Antibody changes against a (2Fe-2S)-binding protein

The starting design is an antibody Fv, with a heavy chain (HC) and a light chain (LC), set against a (2Fe-2S)-binding protein. Every structure and every verdict on binding here is computed, and none has been checked by experiment.

Target: MPHPVAKRSAVPPGTTLRVEVDGVEVLLCNVDGEIYAVEDLCTHDGGPLDQGELQGCRIMCPRHGALFDVTSGRALTLPAVVPLPTYEVRIEGDDIFVEV

Starting design: VH: QVQLVQSGAEVKKPGSSVKVSCKASGGSINDFQVSWVRQAPGQGLEWMGWIWPIFDVTNYAQKFQGRVIITADESSNTAYMELNSLKSEDTAVYYCAKSSSGLPDDPEEEPHGGLVIWGQGTMVTVSS VL: DIVLTQTPLSLPVSLGDQASISCRSSQSLVDDDGETYLHWYLQKPGQSPKLLIYKVSNRFSGVPDRFSGSGSGTDFTLKISRVEAEDLGVYFCSQPGSFLRITFGAGTKLELK

Here is the predicted structure of the unmutated complex.
């Protein structure tokens, strides 16, 4: 039986939370009440994204300022060109499940 | 060939606010990152922040966090910088500038973060 | 927070002189892609600053070849092989903060003796 990776209440709107799922570092992003999951790894420099600011659906890489759309993983600005891996999210009550 | 044209000089009282405009021509303001830089009389350059207009994402220098608001309006092709709670030390020329930064599907050139096109500057004088 | 220290702050010259301006960074400006991000701007009297050199040694469009940049890591130099009247003004080194936060040196005023 899979276990929840976090509580929905632990990720308020406009915030992110890093979790580890089956050896993968995942960033949970709350965009106006909807939870999205992307890999916590900037595809430009390999650094983590969890210290980056979320502004709407855009996460800014804290090392190079590259922007990504967390709803799709798409790279929005150079120097990033490769999209982030995204993961399916399922919510059951206050429990968040992520399929890696 | 993008050009940036700024609003005219302003004289302000301490405690008030100023909003400087930066109108782009020869290209869409949505295609590039806009920085704001100020220069007090006889002094050096001080970066204030930038905006990516297409995404409405901003980044502010710590010194100005909470006092500066940078915005853009696609319909007028104009970026704005508003500075609140003005003090005499805010007397400066304020510049907008296009950064060498690109979008993945339409890059202008290999980005290097340099400020490649500057507005003419807007003098803001804060005095009683 | 990266600090850029320029020397000298004032550089009096005669026309035709070679000029050399130093910029020292408080930490390495070599980025994860192996490139070094240090830029130079010239602000002529009464004008906006203009980009002169990007990424240490690359002349921006329209910049004469008498301007050259060099350096690595934390130590950088801008040289003018023969100063002309149009070169007078204030030179700033700058780093783009890996595209996040831009900082500038205090400037070096190139002026006639």
């Amino acid at each position: 039986m899979p276990h929840p990776v976090a509580k929905r209440s632990a990720v308020p709107p406009g915030t992110t939370l890093r979790v580890e799922v089956d050896g993968v570092e995942v960033l949970l992003c709350n965009v106006d009440g909807e939870i999205y999951a992307v890999e916590d790894l900037c595809t430009h420099d390999g650094g983590p994204l969890d210290q980056g600011e979320l502004q709407g659906c855009r996460i800014m890489c804290p090392r190079h300022g590259a922007l990504f759309d967390v709803t799709s993983g798409r790279a929005l600005t150079l120097p990033a060109v490769v999209p982030l891996p995204t993961y399916e999210v399922r919510i059951e009550g206050d429990d968040i499940f992520v399929e890696v | 060939q993008v050009q940036l044209v700024q609003s005219g000089a302003e004289v302000k009282k301490p405690g008030s606010s100023v909003k400087v405009s930066c109108k782009a021509s020869g290209g869409s303001i949505n295609d590039f990152q806009v920085s704001w830089v100020r220069q007090a009389p006889g002094q050096g350059l001080e970066w204030m922040g930038w905006i990516w207009p297409i995404f409405d994402v901003t980044n502010y220098a710590q010194k100005f966090q909470g006092r500066v608001i940078i915005t853009a309006d696609e319909s007028s092709n104009t970026a704005y910088m508003e500075l609140n709670s003005l003090k005499s030390e805010d007397t400066a020329v304020y510049y907008c500038a296009k950064s060498s930064s690109g979008l993945p599907d339409d890059p202008e050139e290999e980005p290097h973060g340099g400020l490649v096109i500057w507005g003419q500057g807007t003098m803001v004088t804060v005095s009683s | 927070d990266i600090v850029l220290t320029q020397t000298p702050l004032s550089l009096p010259v005669s026309l035709g002189d070679q000029a050399s301006i130093s910029c020292r960074s408080s930490q390495s400006l070599v980025d994860d892609d192996g490139e070094t991000y240090l830029h130079w701007y010239l602000q002529k009297p009464g004008q906006s600053p203009k980009l002169l050199i990007y990424k240490v040694s690359n002349r921006f469009s329209g910049v004469p070849d008498r301007f050259s940049g060099s350096g690595s890591g934390t130590d950088f130099t801008l040289k003018i092989s023969r100063v002309e009247a149009e070169d007078l003004g204030v030179y700033f080194c700058s780093q783009p903060g890996s595209f996040l936060r831009i900082t500038f040196g205090a400037g070096t005023k190139l002026e006639l003796k």

Numbering is sequential along each chain rather than by an antibody scheme, and residues without an HC or LC label belong to the target.

CDR-H2 lies across the target's strands. HC W50 meets M60, HC W52 and HC F55 share L67 and T77, and HC V57 rests against Q55, R58 and L67. CDR-H3 follows the loop containing L76 to L78. CDR-L1 brings two aspartates to R63 and H64, while in CDR-L3, LC L100 nestles among M60 and P62 to G65. Each step alters the incumbent, the best design so far, and is compared with it.

Step 1. LC F99, in CDR-L3, rests against P79. What follows from F to N at position 99?

Result: The modelled interaction gets weaker, and the change is dropped. The variant cannot be placed with confidence. A small polar amide is probably a poor substitute for a ring beside the nonpolar P79.

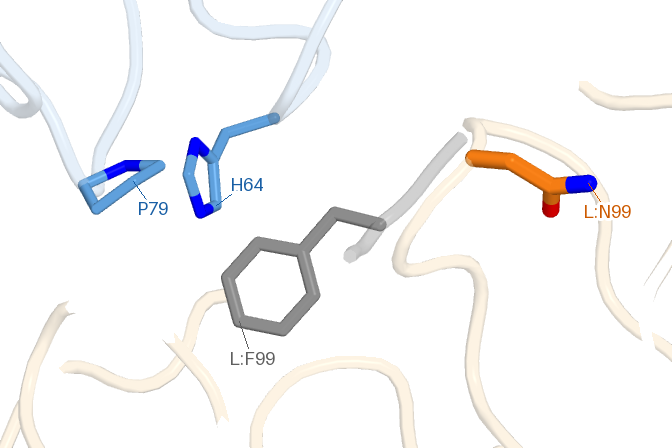
LC F to N at position 99, overlaid on the earlier pose near H64 and P79, with the old side chain gray, the new one orange and target residues blue. Here and below, any dashes link polar atoms that lie close in one sampled model; the discussion ignores those that don't recur across predictions.

Step 2. LC D32 forms a salt bridge with R63 and touches H64, but sits near the like charge of D45. How does D to F at position 32 fare?

Result: The predicted loss is large, so the aspartate stays. No dependable pose emerges. Phenylalanine would remove any repulsion from D45, but losing the salt bridge and putting a greasy ring among charges probably cost more.

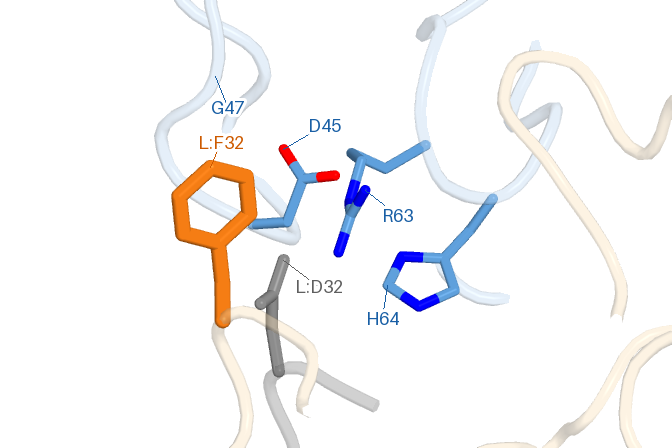
LC D to F at position 32, with D45, R63 and H64.

Step 3. LC S98, in CDR-L3, lies against H64. What does S to W at position 98 do?

Result: It is predicted to improve binding, and the variant becomes the incumbent. H64 is still the partner, so the likely benefit is that a broad indole covers the histidine ring more fully than serine can.

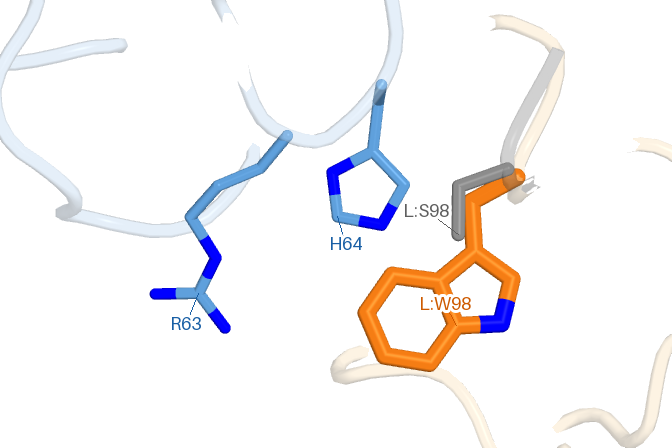
LC S to W at position 98, beside R63 and H64.

Step 4. HC P111, in CDR-H3, leans on L78. What comes of P to D at position 111?

Result: A predicted loss, and the proline is kept. Aspartate also reaches L78, but a leucine offers its charge nothing to pair with. The loop may also miss the stiffness of proline.

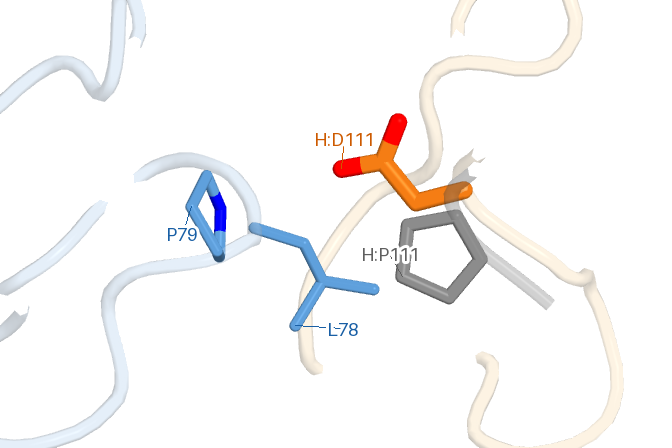
HC P to D at position 111, near L78 and P79.

Step 5. In the incumbent, HC P104 touches L76, T77 and L78, and LC F99 touches P79. What happens with HC P to V at position 104 and LC F to Y at position 99 together?

Result: The modelled interaction gets stronger, and both changes are carried forward. HC V104 lies along A75, L76 and T77 and makes a backbone-to-backbone hydrogen bond with L76, while LC Y99 only grazes P62. Valine has the backbone NH that proline lacks, which suggests an explanation, but neither change is tried alone here and the credit cannot be divided.

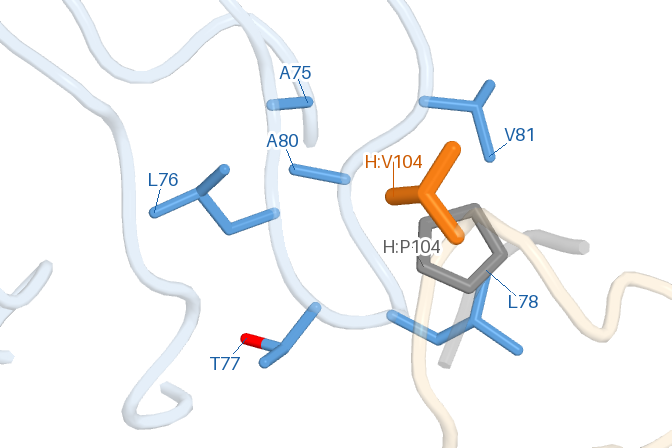
HC P to V at position 104, along the target loop from A75 to V81.

Step 6. LC D31 hydrogen-bonds to H64, and LC Y99 brushes P62. What is the effect of D to Q at position 31 with Y to D at position 99?

Result: The pair is predicted to impair binding severely and is discarded. The model finds no convincing placement. Disturbing the bond to H64 and swapping a ring for a charge could each be responsible.

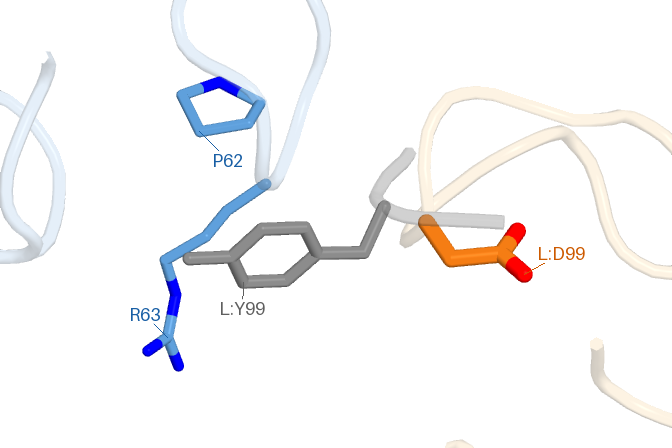
LC Y to D at position 99, overlaid on the earlier pose near P62 and R63.

Step 7. HC V57 rests against Q55, R58 and L67. How does V to Y at position 57 turn out?

Result: A predicted gain makes this the new incumbent. Tyrosine keeps those neighbors, extends to I59 and M60, and hydrogen-bonds to the backbone of E53. Elsewhere, LC W98 now reaches P79. A flat ring with a polar tip seems well suited to spanning the strand and finding a backbone partner beyond it.

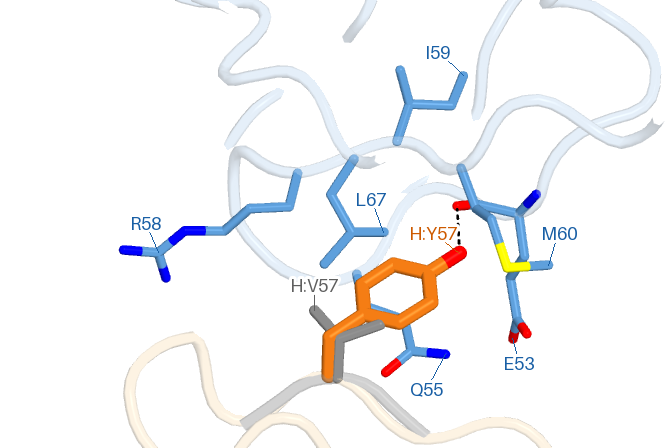
HC V to Y at position 57, among E53, Q55, R58, I59, M60 and L67.

Step 8. HC F55 hydrogen-bonds to the backbone at R58 and lies against R58, L67, L76 and T77. What follows from F to W at position 55?

Result: The modelled interaction weakens, so phenylalanine remains. Tryptophan preserves the hydrogen bond and most of the packing but loses T77. The larger ring probably fits this hollow less snugly.

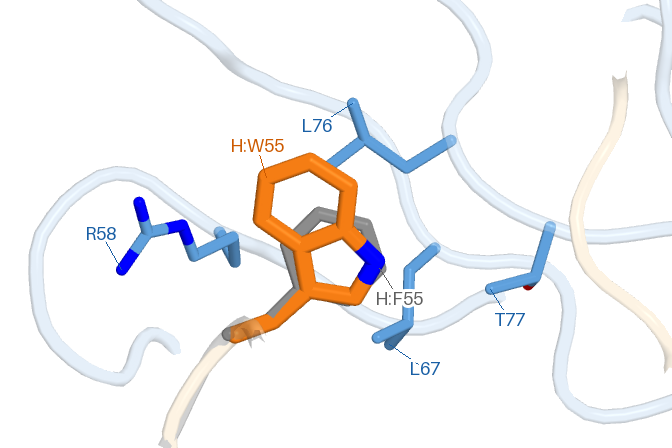
HC F to W at position 55, with R58, L67, L76 and T77.

Step 9. LC D31 still holds its hydrogen bond to H64. What does D to L at position 31 do?

Result: The change brings a large predicted loss and is set aside. In the new pose the leucine touches V81 instead. Although similar in size to aspartate, it cannot hydrogen-bond through its side chain, and the bond to H64 may help keep the light chain in place.

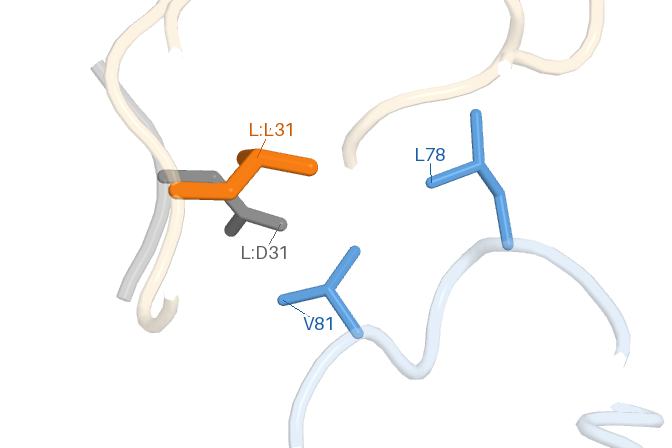
LC D to L at position 31, with the old binder overlaid on the new pose near L78 and V81.

Step 10. HC P111 touches L78, and LC Y99 now skims H64 and L78. What comes of HC P to D at position 111 with LC Y to F at position 99?

Result: Binding is predicted to suffer, and neither change is kept. Both new residues have the same neighbors as the old ones. The aspartate is the likelier cause, since it was unfavorable alone in step 4, and the tyrosine hydroxyl's value remains unclear.

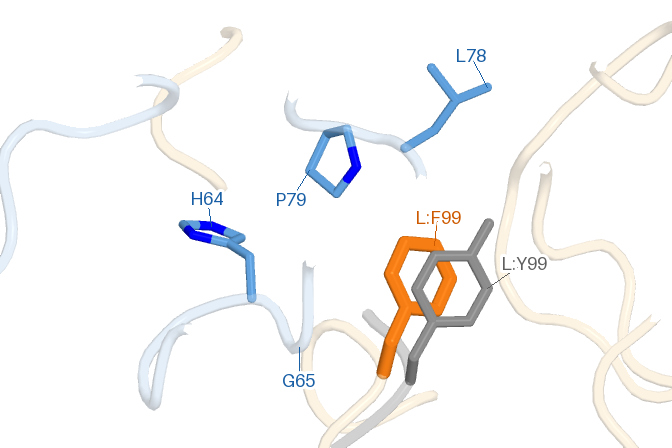
LC Y to F at position 99, near H64, G65, L78 and P79.

Step 11. HC G102 makes a backbone-to-backbone hydrogen bond with L78. How does G to L at position 102 fare?

Result: The modelled interaction is essentially unchanged, and the incumbent stands. Leucine keeps the bond and adds side-chain contact with L78. The backbone appears to do the useful work here.

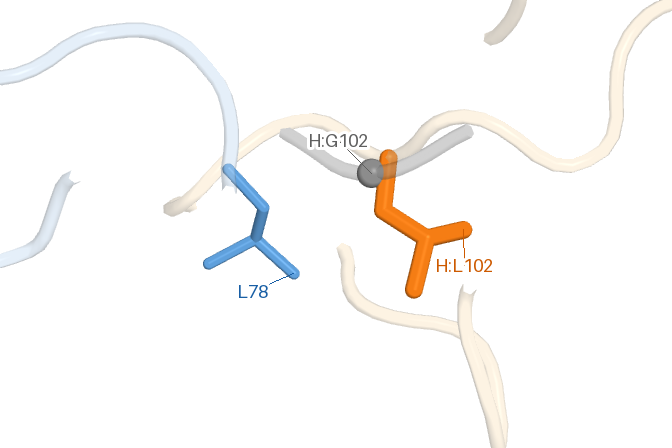
HC G to L at position 102, beside L78.

Step 12. HC Y57 bonds to the E53 backbone and covers Q55, R58, I59, M60 and L67. What happens with Y to N at position 57?

Result: The modelled interaction gets much weaker, and tyrosine is retained. The variant has no reliable pose. Asparagine can form hydrogen bonds, but it probably lacks both the reach to E53 and the surface to cover the strand.

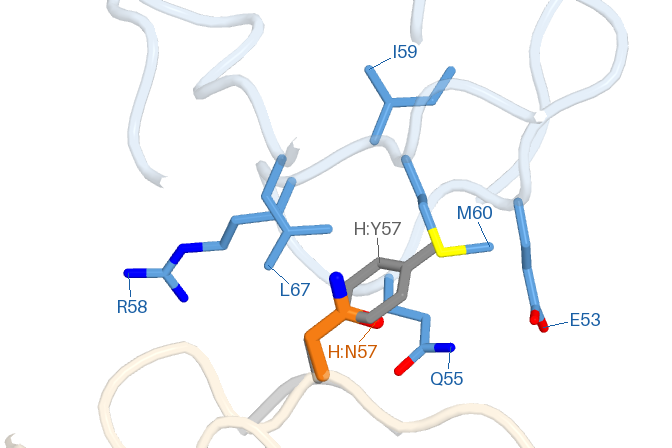
HC Y to N at position 57, overlaid on the earlier pose with E53, Q55, R58 to M60 and L67.

Step 13. HC V104 lies along A75 to T77, backbone-bonded to L76. What is the effect of V to I at position 104?

Result: Predicted binding stays about level, so valine remains. Isoleucine keeps the bond and also reaches L78 and V81, while LC Y99 picks up P79. Either branched side chain seems adequate, and a longer list of contacts need not mean a predicted gain.

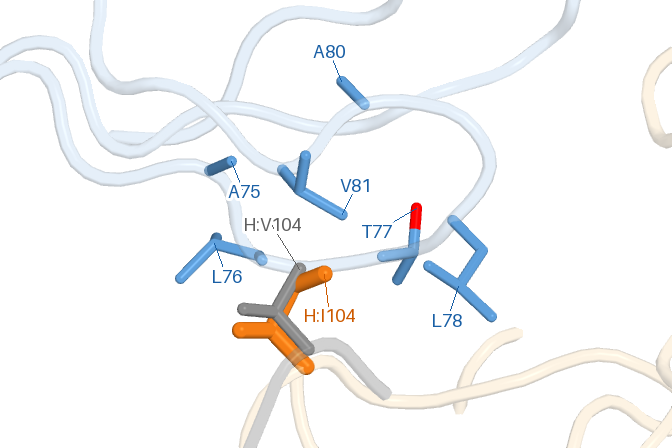
HC V to I at position 104, along the target loop from A75 to V81.

Step 14. LC D31 bonds to H64, while LC D32, now without its salt bridge, remains near D45. What follows from D to Y at position 31 with D to E at position 32?

Result: A steep predicted loss rules out the pair, and its placement is uncertain. Replacing LC D31 may be sufficient cause, as in step 9, though the longer glutamate could also carry its charge closer to D45.

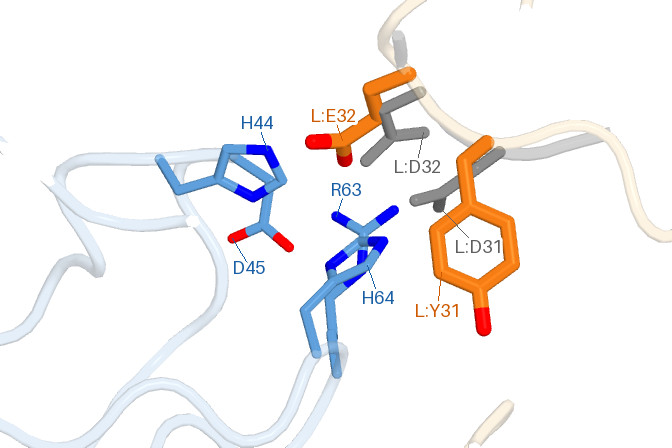
LC D to Y at position 31 and D to E at position 32, overlaid on the earlier pose near H44, D45, R63 and H64.

Step 15. HC F55 sits among R58, L67, L76 and T77, and LC L100 among M60 and P62 to G65. How do HC F to D at position 55 and LC L to T at position 100 turn out?

Result: Together they are predicted to impair binding greatly, and both are dropped. No trustworthy pose is found. Each puts a smaller, more polar residue in place of a well-surrounded hydrophobic one, so either could account for the loss.

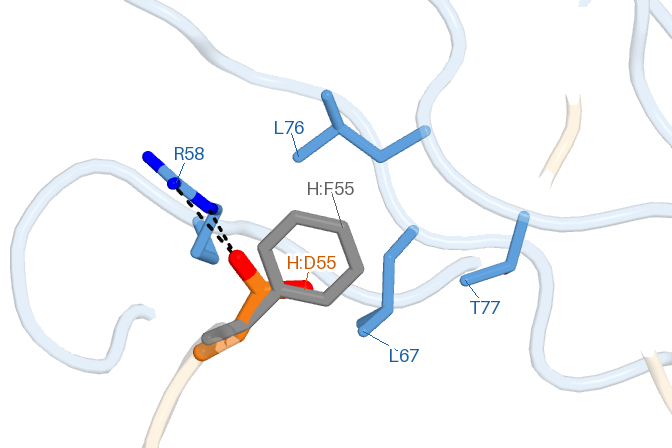
HC F to D at position 55, with R58, L67, L76 and T77.

Step 16. HC Y57 spans the strand from R58 to M60 and bonds to the E53 backbone. What does Y to L at position 57 do?

Result: The predicted loss is large, and tyrosine stays. The model cannot settle on a pose. Leucine has neither the ring nor the hydroxyl, so hydrophobicity alone seems insufficient. The contacts do not explain why valine allowed a pose earlier and leucine does not.

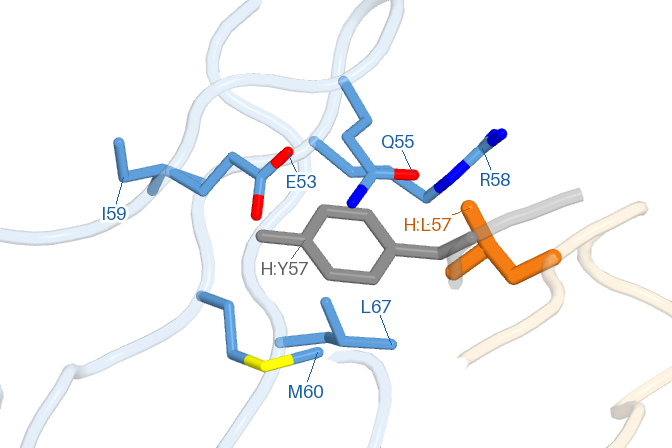
HC Y to L at position 57, with E53, Q55, R58 to M60 and L67.

Step 17. HC Y57 holds the same contacts, and LC Y99 lightly touches H64 and L78. What comes of HC Y to R at position 57 with LC Y to F at position 99?

Result: The modelled interaction becomes far weaker, and the incumbent is kept. The pose is again in doubt. A flexible positive side chain near R58 is the likelier cause, given the other replacements of HC Y57, but the two changes are not separated.

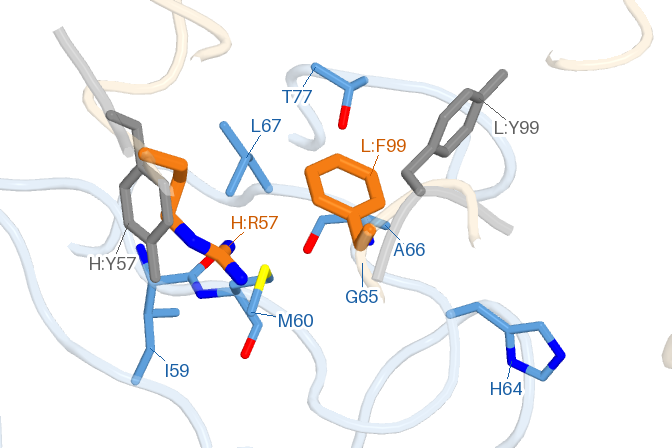
HC Y to R at position 57 and LC Y to F at position 99, overlaid on the earlier pose near I59, M60, H64, L67 and T77.

The best design overall is the one from step 7, carrying HC Y57, HC V104, LC W98 and LC Y99. It is predicted to bind far better than the start, though confidence in its interface is only moderate. In that model HC N59 also touches M60, and HC D105 forms a salt bridge with R74.

Final design: VH: QVQLVQSGAEVKKPGSSVKVSCKASGGSINDFQVSWVRQAPGQGLEWMGWIWPIFDYTNYAQKFQGRVIITADESSNTAYMELNSLKSEDTAVYYCAKSSSGLVDDPEEEPHGGLVIWGQGTMVTVSS VL: DIVLTQTPLSLPVSLGDQASISCRSSQSLVDDDGETYLHWYLQKPGQSPKLLIYKVSNRFSGVPDRFSGSGSGTDFTLKISRVEAEDLGVYFCSQPGWYLRITFGAGTKLELK

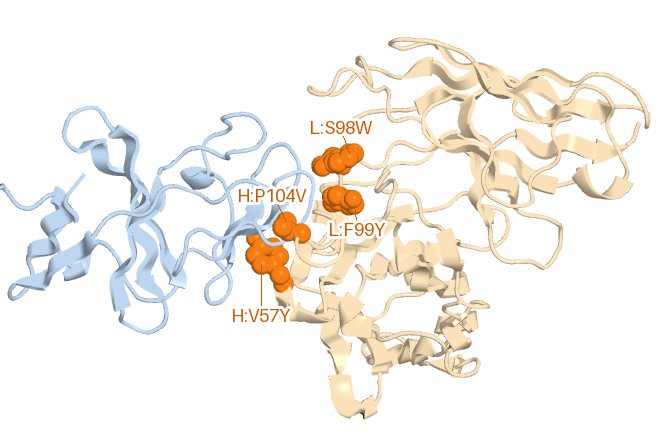
The whole final complex, with the target pale blue, the binder pale orange and the side chains that differ from the start as orange spheres.

Against the target's strands, the predictions favor aromatic side chains of the right size: tyrosine at HC 57, reaching the E53 backbone, and phenylalanine rather than tryptophan at HC 55. HC W50, HC W52 and LC L100 supply further packing, though none is varied alone. Along A75 to L78, they favor backbone hydrogen bonds from HC 102 and HC 104, with valine or isoleucine at 104 and proline at HC 111. Around H64, they favor tryptophan at LC 98 and aspartates at LC 31 and LC 32, with an aromatic ring nearby at LC 99.

The predictions argue against a negative charge beside L78, hydrophobic replacements for the CDR-L1 aspartates, and giving up the tyrosine at HC 57. Extra nonpolar bulk at HC 102 or HC 104 is tolerated but brings no predicted gain.